User: The target is a bacterial DUF6883 domain-containing protein: MHVMHVDERKILDYLLNKERSRGKAAFFMAMGFEASQWEVFARALKQQAFSGTLSSTVESPYGTRYTVDGPIETPNKRTQMPNIRTVWIKESAIAEWRLVTAYPLKGDIP
The starting binder is a nanobody: EVQLVESGGGLVQPGRSLTLSCAASGFISDDRDMGWYRQAPGKQRELVAAILADYTFYADSVKGRFTISRDNAKNSIYLQMNSLRPEDTALYYCAAEGEDPTITYWGQGTQVTVSS

Folding the sequences together gives this model.
């Protein structure tokens, strides 16, 4: 069980910013995630990573990248929980996983 | 490290169709976000359409008229633009996500002008 960190700027300046993340931002906003409540999105992403399936581990000069596949809980509880992929990095000297990106998997239509 | 080359722009009459193409140098896996933006004179650049694997997005102003697609064999994306309106006049840019997803590569743009 790893400490997981989601930077506020990763959400506000990337994952909920259509100029920077195009279809990813459009998808998460359509699922009901809002910039004004970015902590809701951060918690949902961490919960997805905690309960999801580790599908890839890749070593790099910057640390180890972990890819987790699984459903994310959305603010609208009536919507199906879409399957997404989250990507995390763990630097060797730091115990925490830090979010790199997130995006929908095939077959998930809002 | 990725170069994008748009083509297919031009002058067309309202109601006609046009297909834009964007060829990428080097391999781009289908899990990299790619898309089309446009910028009209005096306006901010806006996202028009995006494609990531099988997921697609369209701006409300173009839904039902524009279709984005990808041909992995040709390392290219396309924008089919039907029922063109004068309001669609803009410089259209192709964009692709880098290996670092916070980096975006841009093409130089192709002009689309919809006029009588």
């Amino acid at each position: 069980m790893h400490v997981m960190h989601v930077d506020e700027r990763k959400i506000l300046d990337y994952l909920l910013n259509k100029e920077r993340s195009r279809g990813k931002a459009a998808f998460f906003m359509a699922m009901g995630f809002e910039a004004s409540q970015w902590e809701v999105f951060a918690r949902a992403l961490k919960q997805q990573a905690f309960s999801g399936t580790l599908s890839s581990t890749v070593e790099s000069p910057y640390g180890t990248r972990y890819t987790v596949d699984g459903p994310i809980e959305t603010p609208n509880k009536r919507t199906q929980m879409p399957n997404i992929r989250t990507v995390w990095i763990k630097e060797s000297a730091i115990a925490e996983w830090r979010l790199v990106t997130a995006y929908p998997l095939k077959g998930d239509i809002p | 490290e990725v170069q994008l080359v748009e083509s297919g722009g031009g002058l067309v009459q309202p109601g006609r169709s046009l297909t834009l193409s964007c060829a990428a140098s080097g391999f781009i896996s289908d899990d990299r976000d790619m898309g089309w933006y446009r910028q009209a004179p005096g306006k901010q650049r806006e996202l028009v359409a995006a494609i990531l694997a099988d997921y697609t997005f369209y701006a409300d102003s173009v839904k039902g008229r524009f279709t984005i697609s990808r041909d992995n064999a040709k390392n290219s994306i396309y924008l089919q633009m039907n029922s063109l309106r004068p309001e669609d006049t803009a410089l259209y840019y192709c964009a692709a996500e880098g290996e670092d997803p916070t980096i975006t590569y841009w093409g130089q743009g192709t002009q689309v002008t919809v006029s009588s």
How does it sit on the target?

Advisor: It covers a helical stretch around target R22 and K24, plus a neighbouring strand. Binder D33 forms salt bridges with both residues, while Y37, L47, A50 and T104 gather around R22. CDR2 lies against target A26, F27 and P104, and CDR3 reaches target Y14. Numbering runs sequentially along each chain, with no antibody scheme. All structures and binding effects here are computed, not measured.

User: Besides those salt bridges, D33 in CDR1 hydrogen-bonds to the backbone of target G23. If we introduce D33E, should we expect the binder to improve?

Advisor: No, expect a decline. The variant has no reliable pose, but since glutamate keeps the charge, its extra length may be the problem.

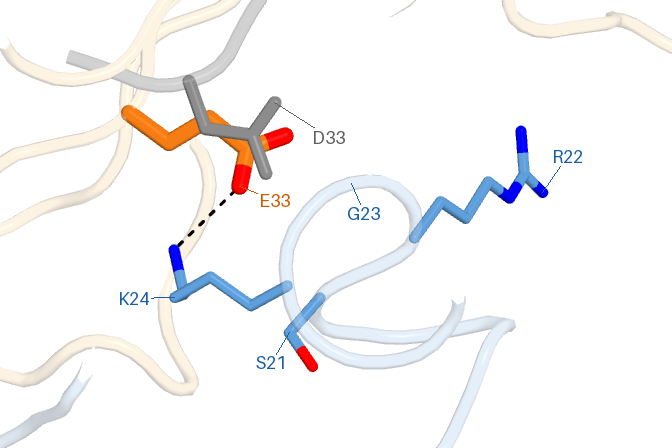
D33E beside target S21, R22, G23 and K24, with the old side chain gray, the new one orange and target residues blue. These views use one predicted model apiece and draw its polar contacts as dashes; the discussion ignores those that don't recur across predictions.

User: Suppose D33H replaces that same salt-bridging aspartate. What happens to binding?

Advisor: It probably weakens. The new contacts are uncertain, though a mostly neutral histidine would be a poorer partner for target R22 and K24.

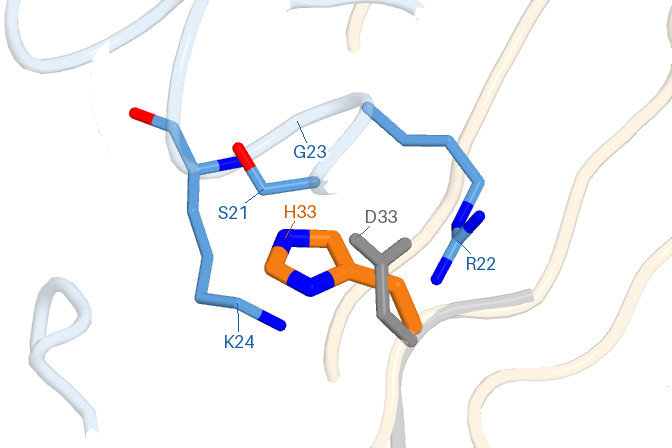
D33H overlaid near target S21, R22, G23 and K24.

User: In CDR2, A53 has no steady contact and F57 rests on target A26. Does A53W+F57L hold the target more firmly?

Advisor: No, less firmly, by prediction, and with no dependable pose. Tryptophan may crowd the interface, or leucine may cover less than the ring does; the pair cannot tell us which.

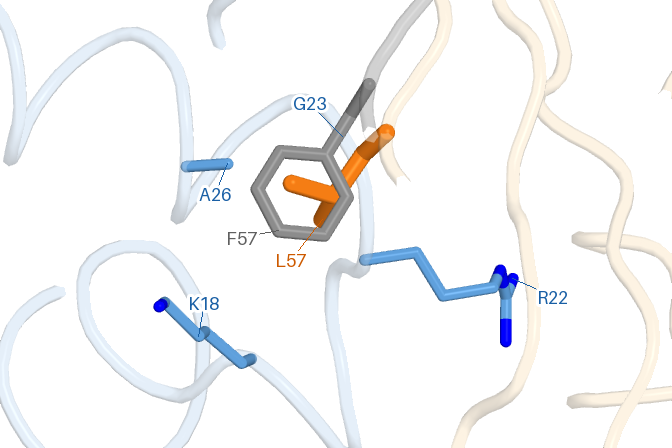
F57L near target K18, R22, G23 and A26.

User: D54 in CDR2 only grazes target K106. How does D54Y look for binding?

Advisor: Unremarkable, with predicted binding about the same. The tyrosine lies against K106, while binder D33 loses its salt bridge to target K24, perhaps offsetting that gain. The starting design remains the current lead.

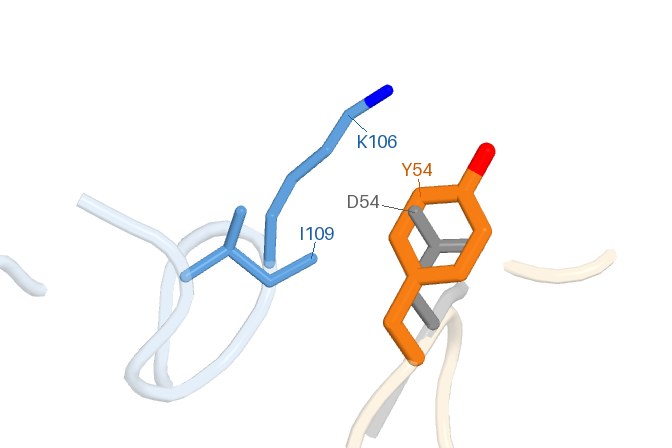
D54Y beside target K106 and I109.

User: Back to the unengaged A53, and F57 on target A26. With A53V+F57Y, should we expect improvement?

Advisor: Yes, improvement is expected, and this becomes the current lead. V53 meets target K106, and Y57 stays on A26. Binder L52 picks up target P104, Y55 trades P104 for A26, and D54 hydrogen-bonds to the backbone of target G107, although D33 loses its K24 salt bridge. CDR2 seems to seat better, but neither edit can take the credit alone.

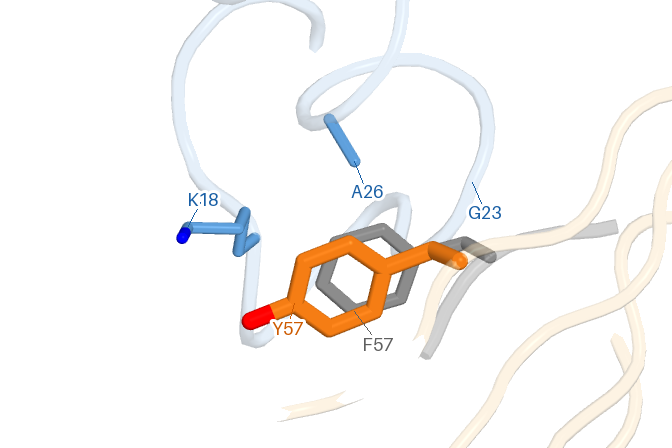
F57Y near target K18, G23 and A26.

User: T104 in CDR3 hydrogen-bonds to target R22. Suppose T104W goes into the new lead. What happens?

Advisor: Binding probably weakens greatly. No trustworthy pose emerges, but tryptophan is plausibly too bulky for the close quarters around R22.

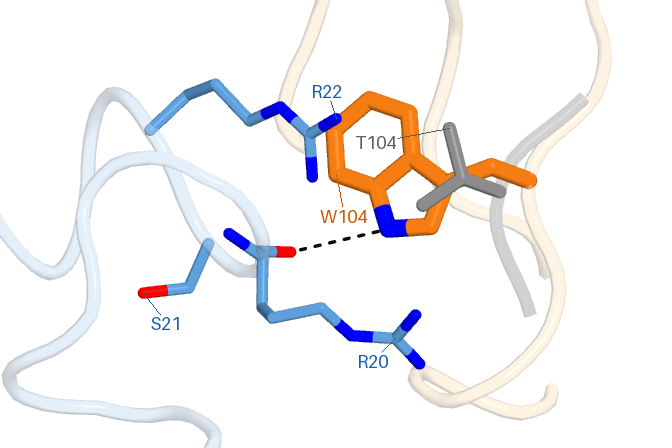
T104W beside target R20, S21 and R22.

User: L52 in CDR2 sits against target K24 and P104. I'm curious whether L52S gives a firmer hold than the current lead.

Advisor: No, the predicted hold is far weaker, and the binder cannot be placed reliably. Small, polar serine likely gives up nonpolar contact with the proline ring and the lysine's carbon chain.

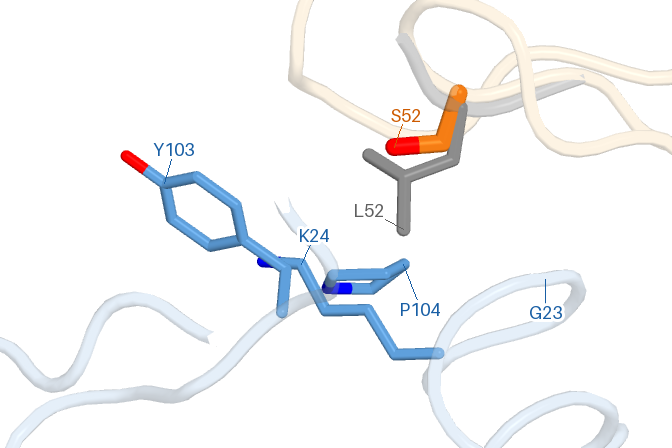
L52S overlaid near target G23, K24, Y103 and P104.

User: D33 pairs with target R22, while E97 in CDR3 pairs with target K24 and hydrogen-bonds to Y14. How does D33F+E97R look?

Advisor: Poor: modelled binding deteriorates sharply, with no clear pose. Removing two acids and adding a positive charge probably suits this basic patch badly, though each edit's share is unknown.

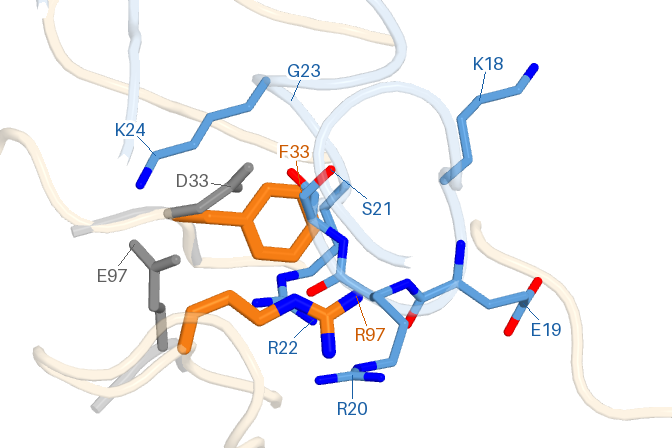
D33F+E97R overlaid along target K18 through K24.

User: D31 in CDR1 touches and hydrogen-bonds to target Y103, and T102 in CDR3 has a backbone hydrogen bond to target R20. Should we expect D31W+T102S to improve the binder?

Advisor: Yes, a large improvement is expected, and both edits join the current lead. W31 lies on Y103 and makes a backbone hydrogen bond to target K24, while S102 only brushes R20. Binder Y37 gains a hydrogen bond to target R22 as T104 loses one, and L52 and E97 add packing on target G23 and Y14, respectively. Broad aromatic contact with Y103 could explain the gain, but this round does not separate the edits.

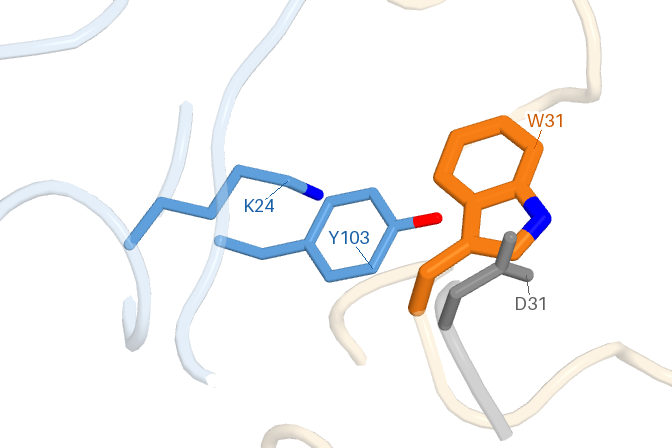
D31W beside target K24 and Y103.

User: Binder Y57 now touches target K18 and A26, and hydrogen-bonds to K18. Suppose we introduce Y57E. What happens?

Advisor: Binding likely becomes much weaker. Glutamate keeps the A26 contact but loses K18, despite their opposite charges. Binder D33 switches its salt bridge from target R22 to K24, and D54 loses its bond to target G107. The ring apparently supplies packing that charge cannot replace.

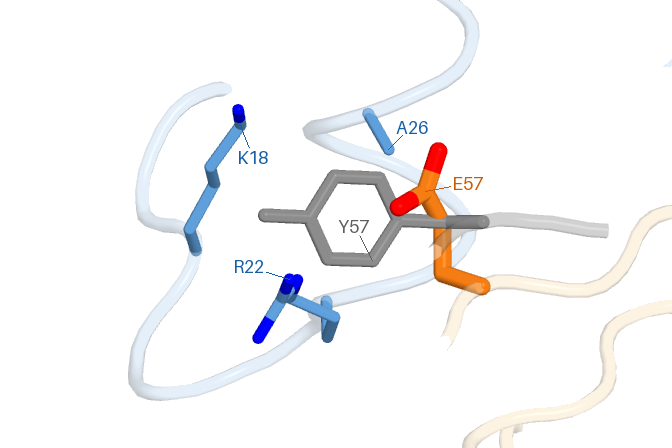
Y57E near target K18, R22 and A26.

User: In the current lead, D33 pairs with target R22, while D54 touches target K106 and bonds to the G107 backbone. Does D33W+D54K bind more firmly?

Advisor: No, far less firmly, according to the prediction. The pose is unresolved, but both edits remove an acid beside a basic target residue, and tryptophan's bulk or lysine's charge could add to the cost.

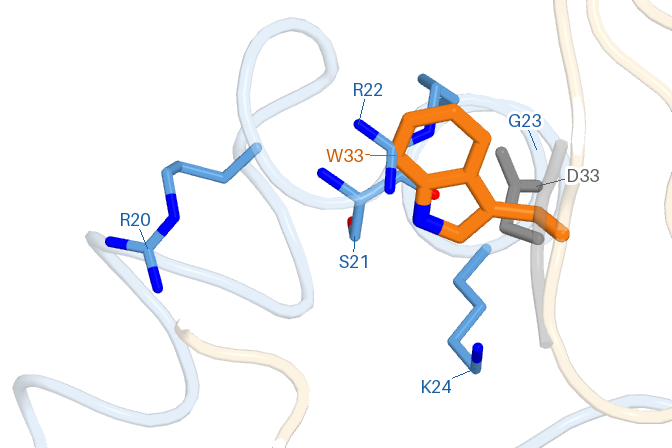
D33W overlaid along target R20 through K24.

User: Y55 in CDR2 lies against target A26, F27 and I109, and hydrogen-bonds to the A26 backbone. How does Y55V look?

Advisor: Poor, with a steep fall in predicted binding. There is no dependable pose to inspect, but valine is probably too short to span that hydrophobic patch.

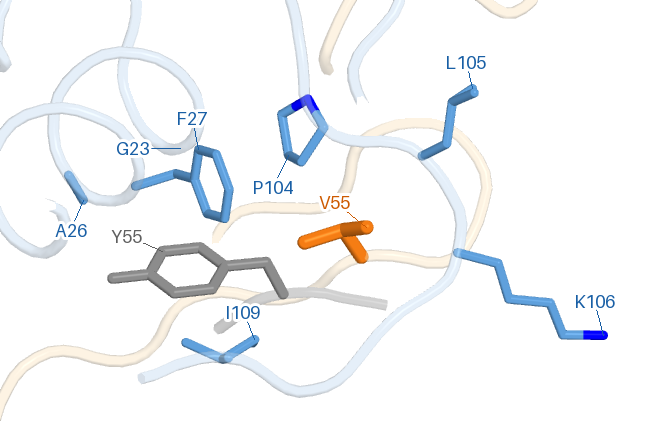
Y55V among target residues including A26, F27, P104 and I109.

User: Binder L52 now contacts target G23, K24, Y103 and P104. If we introduce L52V, should we expect improvement?

Advisor: Yes, expect a large gain, making this the current lead. V52 keeps all those contacts except Y103, and binder P101 gains contact with target T101. The contacts alone do not explain so large an effect. Perhaps valine fits more easily while keeping the nonpolar character that serine lacks.

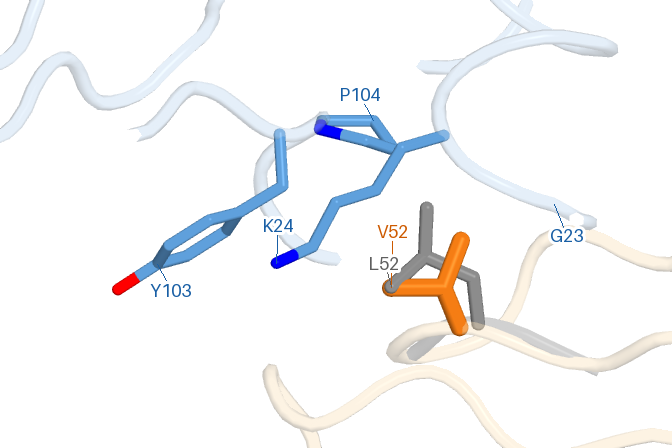
L52V beside target G23, K24, Y103 and P104.

User: M34 in CDR1 scarcely reaches target R22, and V52 rests on target G23, K24 and P104. Suppose we make M34K+V52S. What follows?

Advisor: Binding probably weakens severely, and the pose is uncertain. Serine at 52 is already unfavourable alone in an earlier round. Lysine at 34 might also disturb the nanobody's core, where that side chain usually points.

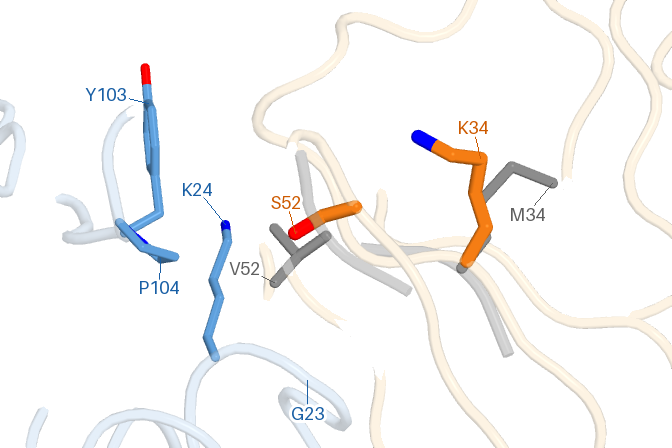
M34K+V52S overlaid near target G23, K24, Y103 and P104.

User: Binder Y55 still covers target A26, F27 and I109. Does Y55F leave the target more firmly bound than the current lead does?

Advisor: No, about as firmly, by prediction, so Y55 stays. Phenylalanine keeps A26 and F27, loses I109 and adds target G23 and P110. Set beside Y55V, this suggests that the ring matters more than the hydroxyl.

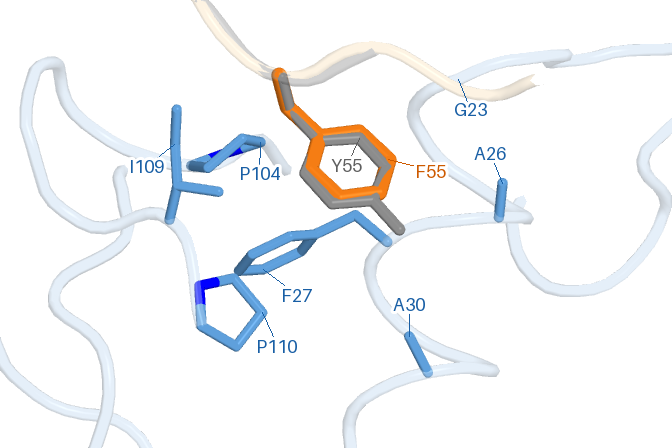
Y55F among target residues including G23, A26, F27, I109 and P110.

User: Binder D33 touches target S21 and pairs with R22, while V52 sits on target G23, K24 and P104. How does D33I+V52A look?

Advisor: Poor: computed binding drops heavily. The binder adopts a different pose, with I33 against target Y62 and A52 making no steady contact. Losing the salt bridge and the valine's packing together probably leaves too little to hold the original arrangement.

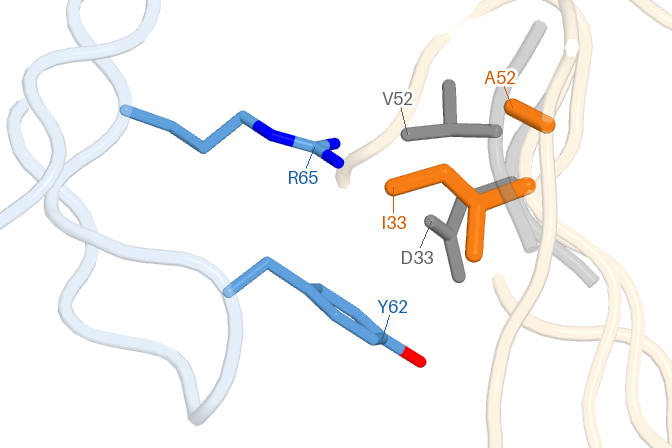
D33I+V52A overlaid with the earlier binder, near target Y62 and R65.

User: Which design comes out best overall?

Advisor: The one carrying D31W+L52V+A53V+F57Y+T102S. It has a confidently modelled interface and is predicted to bind far better than the start.
Its sequence is: EVQLVESGGGLVQPGRSLTLSCAASGFISDWRDMGWYRQAPGKQRELVAAIVVDYTYYADSVKGRFTISRDNAKNSIYLQMNSLRPEDTALYYCAAEGEDPSITYWGQGTQVTVSS

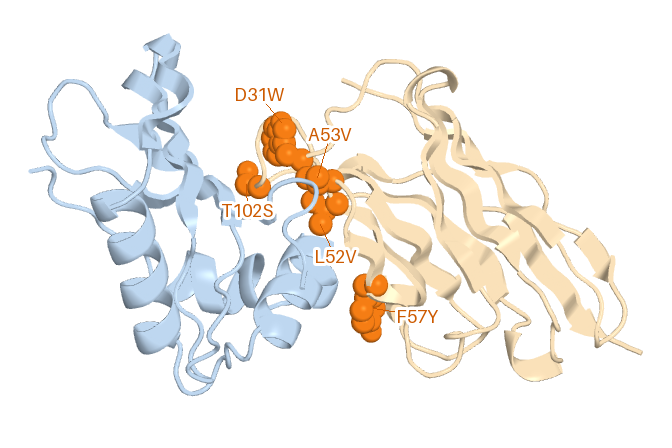
The whole final complex, with the target pale blue, the binder pale orange and side chains that differ from the start as orange spheres.

User: What does this target want from a binder?

Advisor: The predictions favour acids facing target R22 and K24. Aspartate at binder position 33 does better than even glutamate, and E97 pairs with K24, though its contribution is never isolated. Binder Y37, L47 and A50 enclose R22.

Around that centre, they favour a compact hydrophobic valine at binder position 52, an aromatic ring at 55 over target A26 and F27, and tyrosine at 57 against target K18. W31 on target Y103, V53 on target K106 and S102 by target R20 belong to the best design, though each arrives in a paired edit.

Within the binder, they argue against replacing D33, putting serine at 52, shrinking 55 to valine, placing glutamate at 57 or crowding 104 with tryptophan.